Biochemist: The target is a rhodanese domain-containing protein from Chytridiomycetes.

Target sequence: MSSSSTGTPGAPKYIDAEVLASLVRDPTKTPGKDYVVVDVRGEDFGFGNIPGAVNIPSHEFLDRPRDFVEPLNSVPKVIFHCALSQVRGPKCANHYQQVSAVVRGQQEAAKEGEGAPQEILILRGGFQNWQNLYAKESDLVENYNAQFWKEEL

Starting minibinder: GNREVARRAARRALAEARAQGLSLRDAPAVLRRVFGEELRRARGVDPDAVGARFLRFYRRALEKDGYSEEEQKRLVNEQQEDIAKVFQ

Here is the predicted structure of the unmutated complex.
Amino acid sequence: MSSSSTGTPGAPKYIDAEVLASLVRDPTKTPGKDYVVVDVRGEDFGFGNIPGAVNIPSHEFLDRPRDFVEPLNSVPKVIFHCALSQVRGPKCANHYQQVSAVVRGQQEAAKEGEGAPQEILILRGGFQNWQNLYAKESDLVENYNAQFWKEEL
Amino acid sequence: GNREVARRAARRALAEARAQGLSLRDAPAVLRRVFGEELRRARGVDPDAVGARFLRFYRRALEKDGYSEEEQKRLVNEQQEDIAKVFQ
Repeated sequence: MSSSSTGTPGAPKYIDAEVLASLVRDPTKTPGKDYVVVDVRGEDFGFGNIPGAVNIPSHEFLDRPRDFVEPLNSVPKVIFHCALSQVRGPKCANHYQQVSAVVRGQQEAAKEGEGAPQEILILRGGFQNWQNLYAKESDLVENYNAQFWKEEL
Repeated sequence: GNREVARRAARRALAEARAQGLSLRDAPAVLRRVFGEELRRARGVDPDAVGARFLRFYRRALEKDGYSEEEQKRLVNEQQEDIAKVFQ
């Protein structure tokens, strides 16, 4: 297996904010079951997050990847992001892909016929793009603290 | 820290755009270049977090220059895509 279309070992694919927003707004989709957003930010998470997101700071995720992979490996879509989705998010998504392949392979060998492919995705633009688009839409951002995000030149 | 590097990069980028007679909407290459230079000089920072703060400083500058909310959203998105090249 060598490429991302056949090559899950290659690179995780990207999902655009508008597509994820549709998932979050879809009453037939349950976060944690139909999809899961894994937010690997540290300090910023508490000042605004995507509803339903699980916060696993990237250093913790990378230190204990199996602990966080096993609870997620049955979810059809796992979507990673950080602030821009340029460094931490992609790193965690790639690491998840490698570990998840091992875990799912072990589970399939032990239990026949369960393995629908999991989509491992990176939210394009990270939380920065998300809040740029959606900060005023309370169904798309939880715990938003506008004062925290103000910048002064 | 992350904030200080981002603020310095933003202040420098805005000053250089102004010196070249560029409006904020016409300055994406200057902003990307300055962001990249300041990020490469920085130590002990999270590049992803620095970039996010840089874009928020840019948005504040757009707001102060009177760009509409729709223009701010569009221009920040375009600038984010442009600075993504710094991470490649």

Structural biologist: Every structure and binding effect we discuss is a computed prediction, not a measurement.

Biochemist: Should D46N/D48P/Q80M be avoided?

Structural biologist: Yes, predicted binding drops sharply. In the starting binder, D46 forms a salt bridge with target R88, D48 hydrogen-bonds to the backbone of the target's A83 to V87 loop, and Q80 bonds to the backbone of target G125. The variant has no reliable pose. It loses two negative charges and puts proline in a helix, but the blame can't be apportioned.

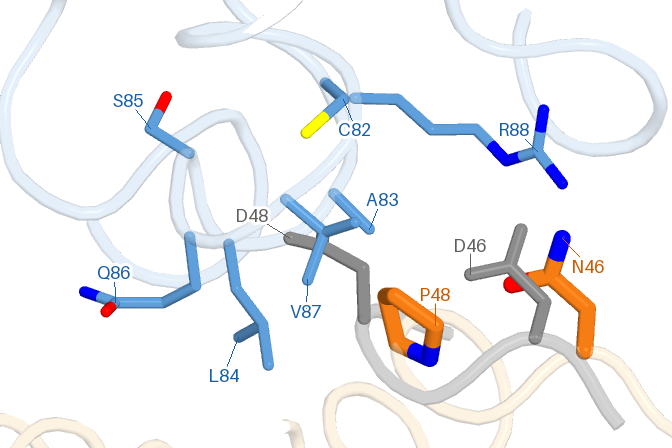
D46N and D48P beside target C82 to R88, with old side chains gray, new ones orange and target residues blue. Each close-up shows one of several predicted models, with close polar atoms joined by dashes; the description keeps to bonds found in a majority of the models.

Biochemist: Rate A10V/A49Y as positive, negative or null for affinity.

Structural biologist: Null, most likely, going by the prediction, so the starting design stays. Binder position 10 only grazes target L153 either way. A49 brushes target A83 and R88, while the tyrosine rests against target D44. Small gains and losses elsewhere may offset each other.

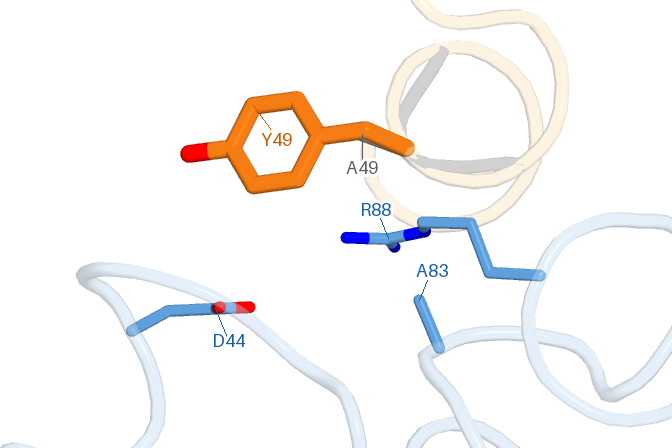
A49Y with target D44, A83 and R88.

Biochemist: Could L55Y/R56K/Q80Y cost the binder some of its grip?

Structural biologist: Yes, the predicted grip loosens. Y80 lies against target L84, G125, Q128 and N129 and makes new hydrogen bonds. But Y55 largely loses the leucine's contact with target Q128, and K56 lacks the arginine's salt bridge to target E151, as now does binder R3. Those losses may outweigh the added surface.

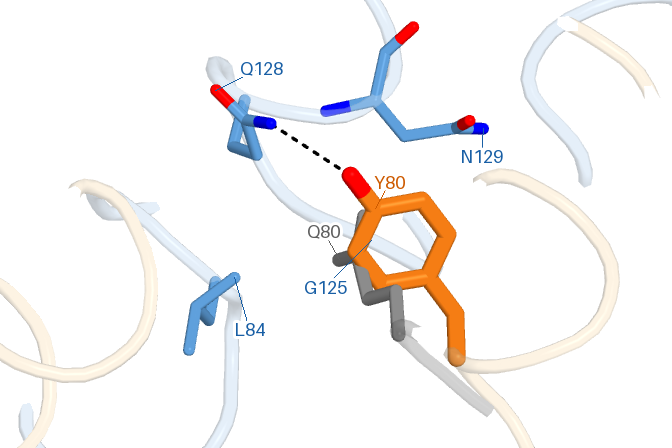
Q80Y with target L84, G125, Q128 and N129.

Biochemist: Is K73R/N77A a gain-of-affinity change?

Structural biologist: Yes, predicted affinity improves, and this becomes the best design so far. In the binder's fourth helix, position 73 keeps its backbone hydrogen bond to target N132, and the arginine now also packs against that residue. Position 77 only skims target N129 and N132, before and after. The extra packing may help, though neither mutation appears alone.

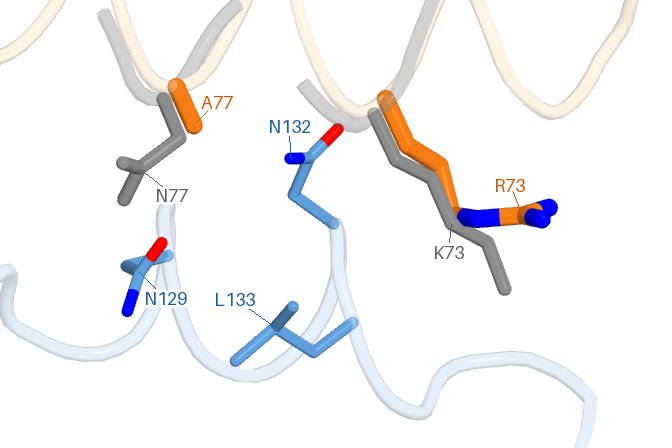
K73R and N77A with target N129, N132 and L133.

Biochemist: Should R3K/D48W/F87L be avoided?

Structural biologist: Yes, predicted binding falls steeply, and no dependable pose remains. In the best design so far, R3 pairs with target E151, D48 bonds to the target backbone from L84 to R88, and F87 covers target L84, Q86 and V87. Tryptophan can't mimic a carboxylate and leucine offers less surface than phenylalanine, so either could disrupt the hold on that loop.

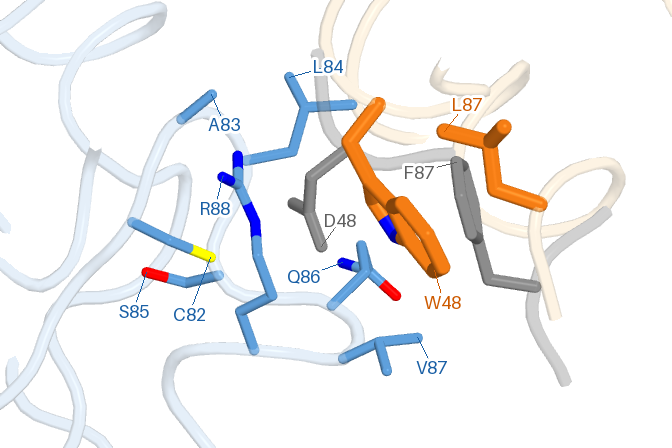
D48W and F87L with target C82 to R88.

Biochemist: Is R11F/R60K positive, negative or null for affinity?

Structural biologist: Most likely null in the model, so it isn't kept. F11 still packs against target L153 but loses the arginine's hydrogen bond to its backbone. K60 retains the contact with target E151 and also reaches L153. This end of the target seems to accept some rearrangement.

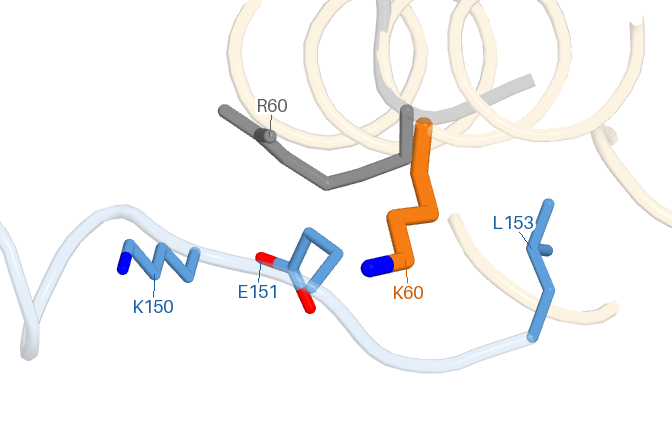
R60K with target K150, E151 and L153.

Biochemist: Could A77L/F87Q weaken the binder's hold?

Structural biologist: Yes, the predicted hold is far weaker, and the binder can't be placed with confidence. A77 has only glancing contact with target N129 and N132, whereas F87 lies on target L84, Q86 and V87. I suspect polar glutamine is a poor cover for that leucine and valine, though L77 could contribute.

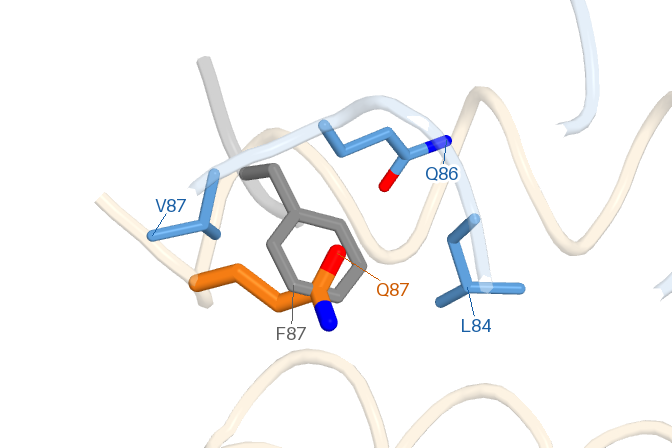
F87Q with target L84, Q86 and V87.

Biochemist: Does R3K/R60W/E69Q gain affinity?

Structural biologist: No, predicted affinity is about the same, and it isn't carried forward. K3 loses the salt bridge to target E151, and Q69 gives up a faint contact with target K136. Meanwhile W60 spreads over target E151, E152 and L153, where arginine touched just E151, perhaps compensating. This also suggests R3K isn't the main problem in R3K/D48W/F87L.

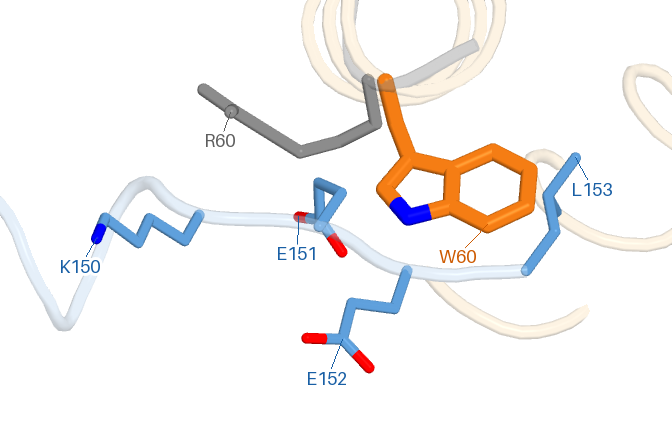
R60W with target K150 to L153.

Biochemist: Should we avoid R7L/F87S?

Structural biologist: Yes, predicted binding drops a long way, with no trustworthy pose. Binder R7 hardly reaches target E152 and L153 in the best design so far, so losing F87 is the likelier cause. Serine is too small and polar to replace the ring against target L84, Q86 and V87.

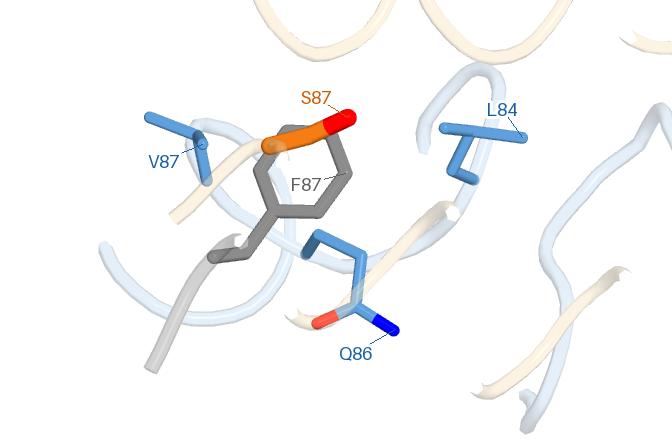
F87S, laid onto the earlier design's pose, with target L84, Q86 and V87.

Biochemist: How would you rate F57R/Q80R/D82E for affinity?

Structural biologist: Negative, most likely, according to the prediction. Binder F57 spans target E151, E152 and L153, but R57 engages only L153, and binder R3, R11 and L14 lose contacts there too. R80 touches target G125 and N129 without the glutamine's hydrogen bond. Binder position 82 has no lasting contact either way. The ring at 57 may organize the packing around L153.

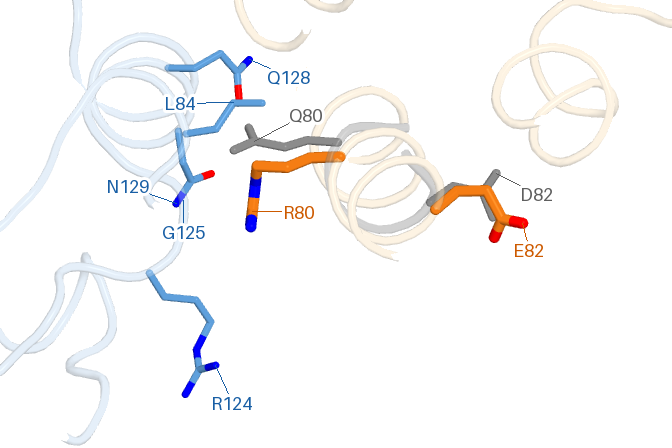
Q80R and D82E with target L84, R124, G125, Q128 and N129.

Biochemist: Could D46T/L55I/Q80L cost some grip?

Structural biologist: No, the predicted grip stays about as before, and the best design so far stands. T46 touches target R88 without a salt bridge, and I55 still meets target Q128. L80 trades the bond to target G125 for packing on Q128 and N129, while binder A52 and R56 also gain contact with Q128. So both lost polar interactions appear dispensable in this setting.

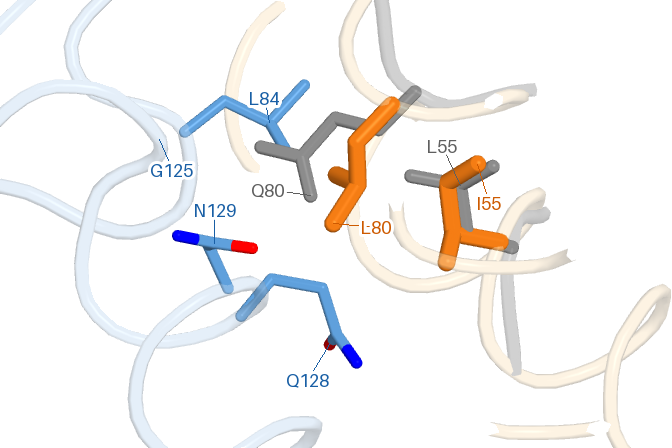
Q80L and L55I with target L84, G125, Q128 and N129.

Biochemist: Is R53E/F57P/V76L a gain for affinity?

Structural biologist: No, it reduces predicted affinity. Binder R53 forms a salt bridge with target E151, whereas E53 sits near target D44, like charge against like. P57 loses the ring's contacts with target E151 to L153 and may distort the third helix. L76 meets target N132 much as valine does, so the other two mutations are the likelier causes.

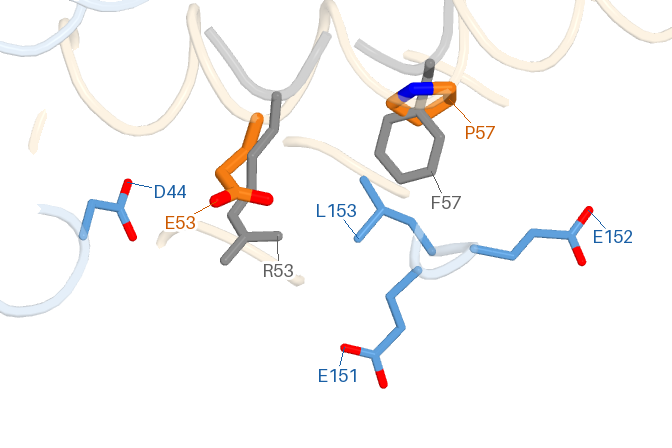
F57P and R53E with target D44 and E151 to L153.

Biochemist: Should D48N/F57Y/R73H be avoided?

Structural biologist: Yes, predicted binding falls heavily, and no convincing pose emerges. The mutations affect three contact areas: binder D48 at the target's L84 to R88 loop, F57 at target E151 to L153, and R73 at target N132. Asparagine keeps aspartate's shape but loses its charge, which could matter, though this step can't separate the three.

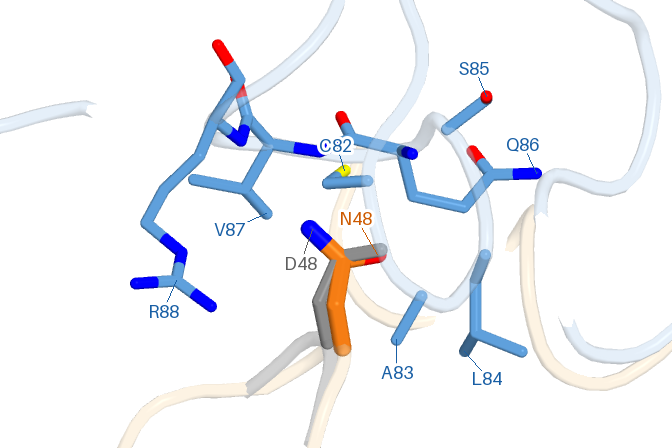
D48N, laid onto the earlier design's pose, with target C82 to R88.

Biochemist: Rate D48N/R53K as positive, negative or null.

Structural biologist: Most likely negative, with a large predicted loss. N48 keeps hydrogen bonds to the backbone of target L84 and Q86 but loses those to S85, V87 and R88. K53 switches its salt bridge from target E151 to D44. Loops like this can cradle an anion with their backbone NH groups, so I infer that a neutral amide is a poor substitute, although R53K may contribute.

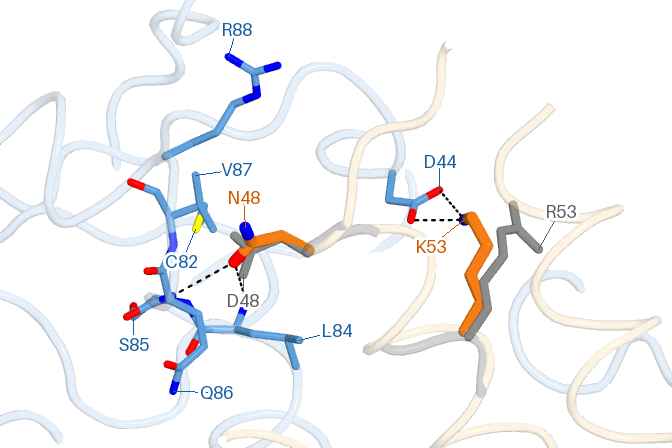
D48N and R53K with target D44, C82 and L84 to R88.

Biochemist: Could D48E/R60A/R73K loosen the grip?

Structural biologist: No, the predicted grip tightens, making this the best design so far. E48 keeps the charge and the hydrogen bonds to the target backbone from L84 to R88. A60 gives up most of its contact with target E151. K73, restoring the starting residue, keeps its backbone bond to target N132 and adds a bond to the backbone of target L133. Glutamate's longer reach may seat the binder better, but the credit can't be divided.

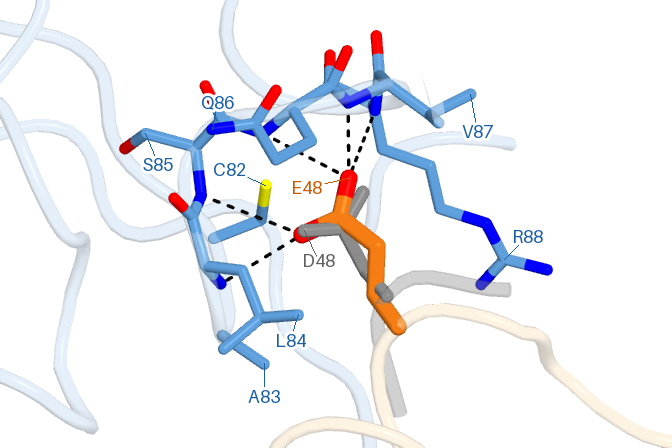
D48E with target C82 to R88.

Biochemist: Is R3V/L14M a gain-of-affinity change?

Structural biologist: No, predicted affinity falls. In the binder's first helix, V3 loses the arginine's packing and salt bridge with target E151, and M14 only brushes target L153, where leucine packs. Both kinds of contact also disappear in the neutral R3K/R60W/E69Q step, so their cost probably depends on what compensates, and here little does.

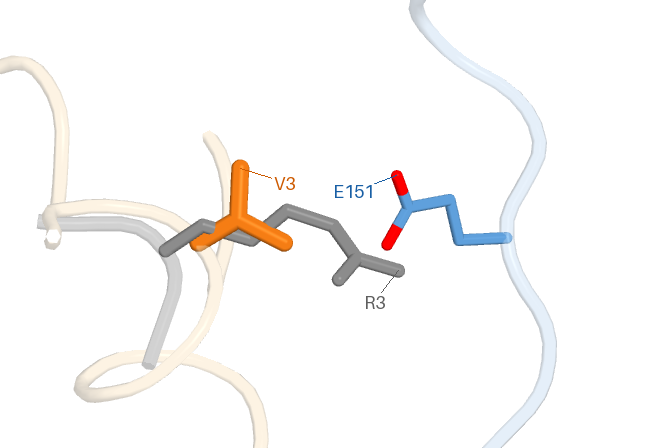
R3V with target E151.

Biochemist: Should D65E/A77R/Q80N be avoided?

Structural biologist: No, it boosts predicted binding and is carried forward. Where A77 only grazes the target, R77 reaches a salt bridge with target E18 and packs against L133. The shorter N80 keeps the hydrogen bond to the backbone of target G125 and adds one to Q128. Binder position 65 has no steady contact before or after. The new polar interactions plausibly explain the gain, though neither is isolated.

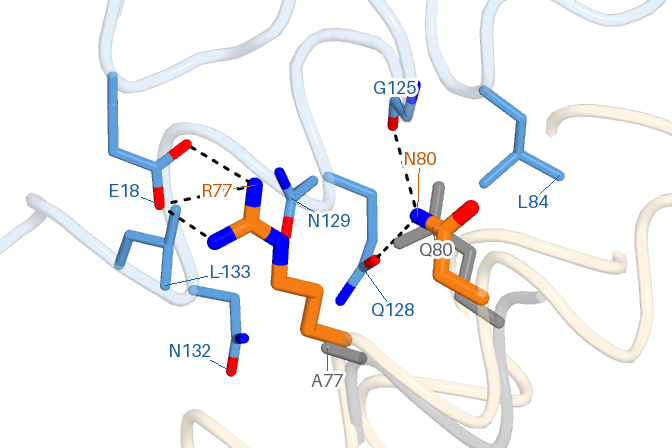
Q80N and A77R with target E18, L84, G125, Q128, N129, N132 and L133.

Biochemist: Which design is best overall?

Structural biologist: That one, which differs from the start by D48E/R60A/D65E/N77R/Q80N. It is predicted to bind far better, and its modelled interface is confident.

Final sequence: GNREVARRAARRALAEARAQGLSLRDAPAVLRRVFGEELRRARGVDPEAVGARFLRFYRAALEKEGYSEEEQKRLVREQNEDIAKVFQ

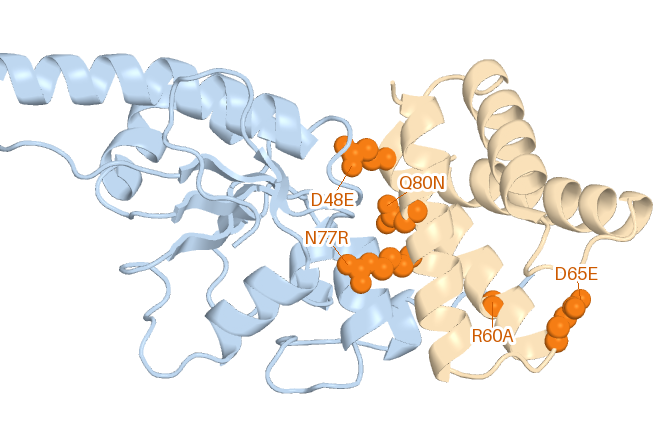
The whole final complex, with the target pale blue, the binder pale orange and side chains that differ from the start as orange spheres.

Biochemist: What does this target want from a binder?

Structural biologist: Above all, the predictions favor a carboxylate at binder position 48, glutamate in the best design, bonded to the backbone of target L84 to R88, with F87 covering the same loop. Every variant lacking either fares far worse, although always with other mutations present.

Around target E151 to L153, they favor phenylalanine at binder position 57 and arginines at 53 and 56, with some support for keeping R3. Along the target's G125 to L133 stretch, they favor an aliphatic residue at binder position 55, lysine or arginine at 73, an arginine at 77 that also reaches target E18, and a small amide at 80, where leucine seems tolerated. Binder position 60 accepts very different side chains.

They argue against neutral residues at binder position 48, smaller or polar ones at 87, an acid at 53, tyrosine or arginine at 80, and proline within the binding helices.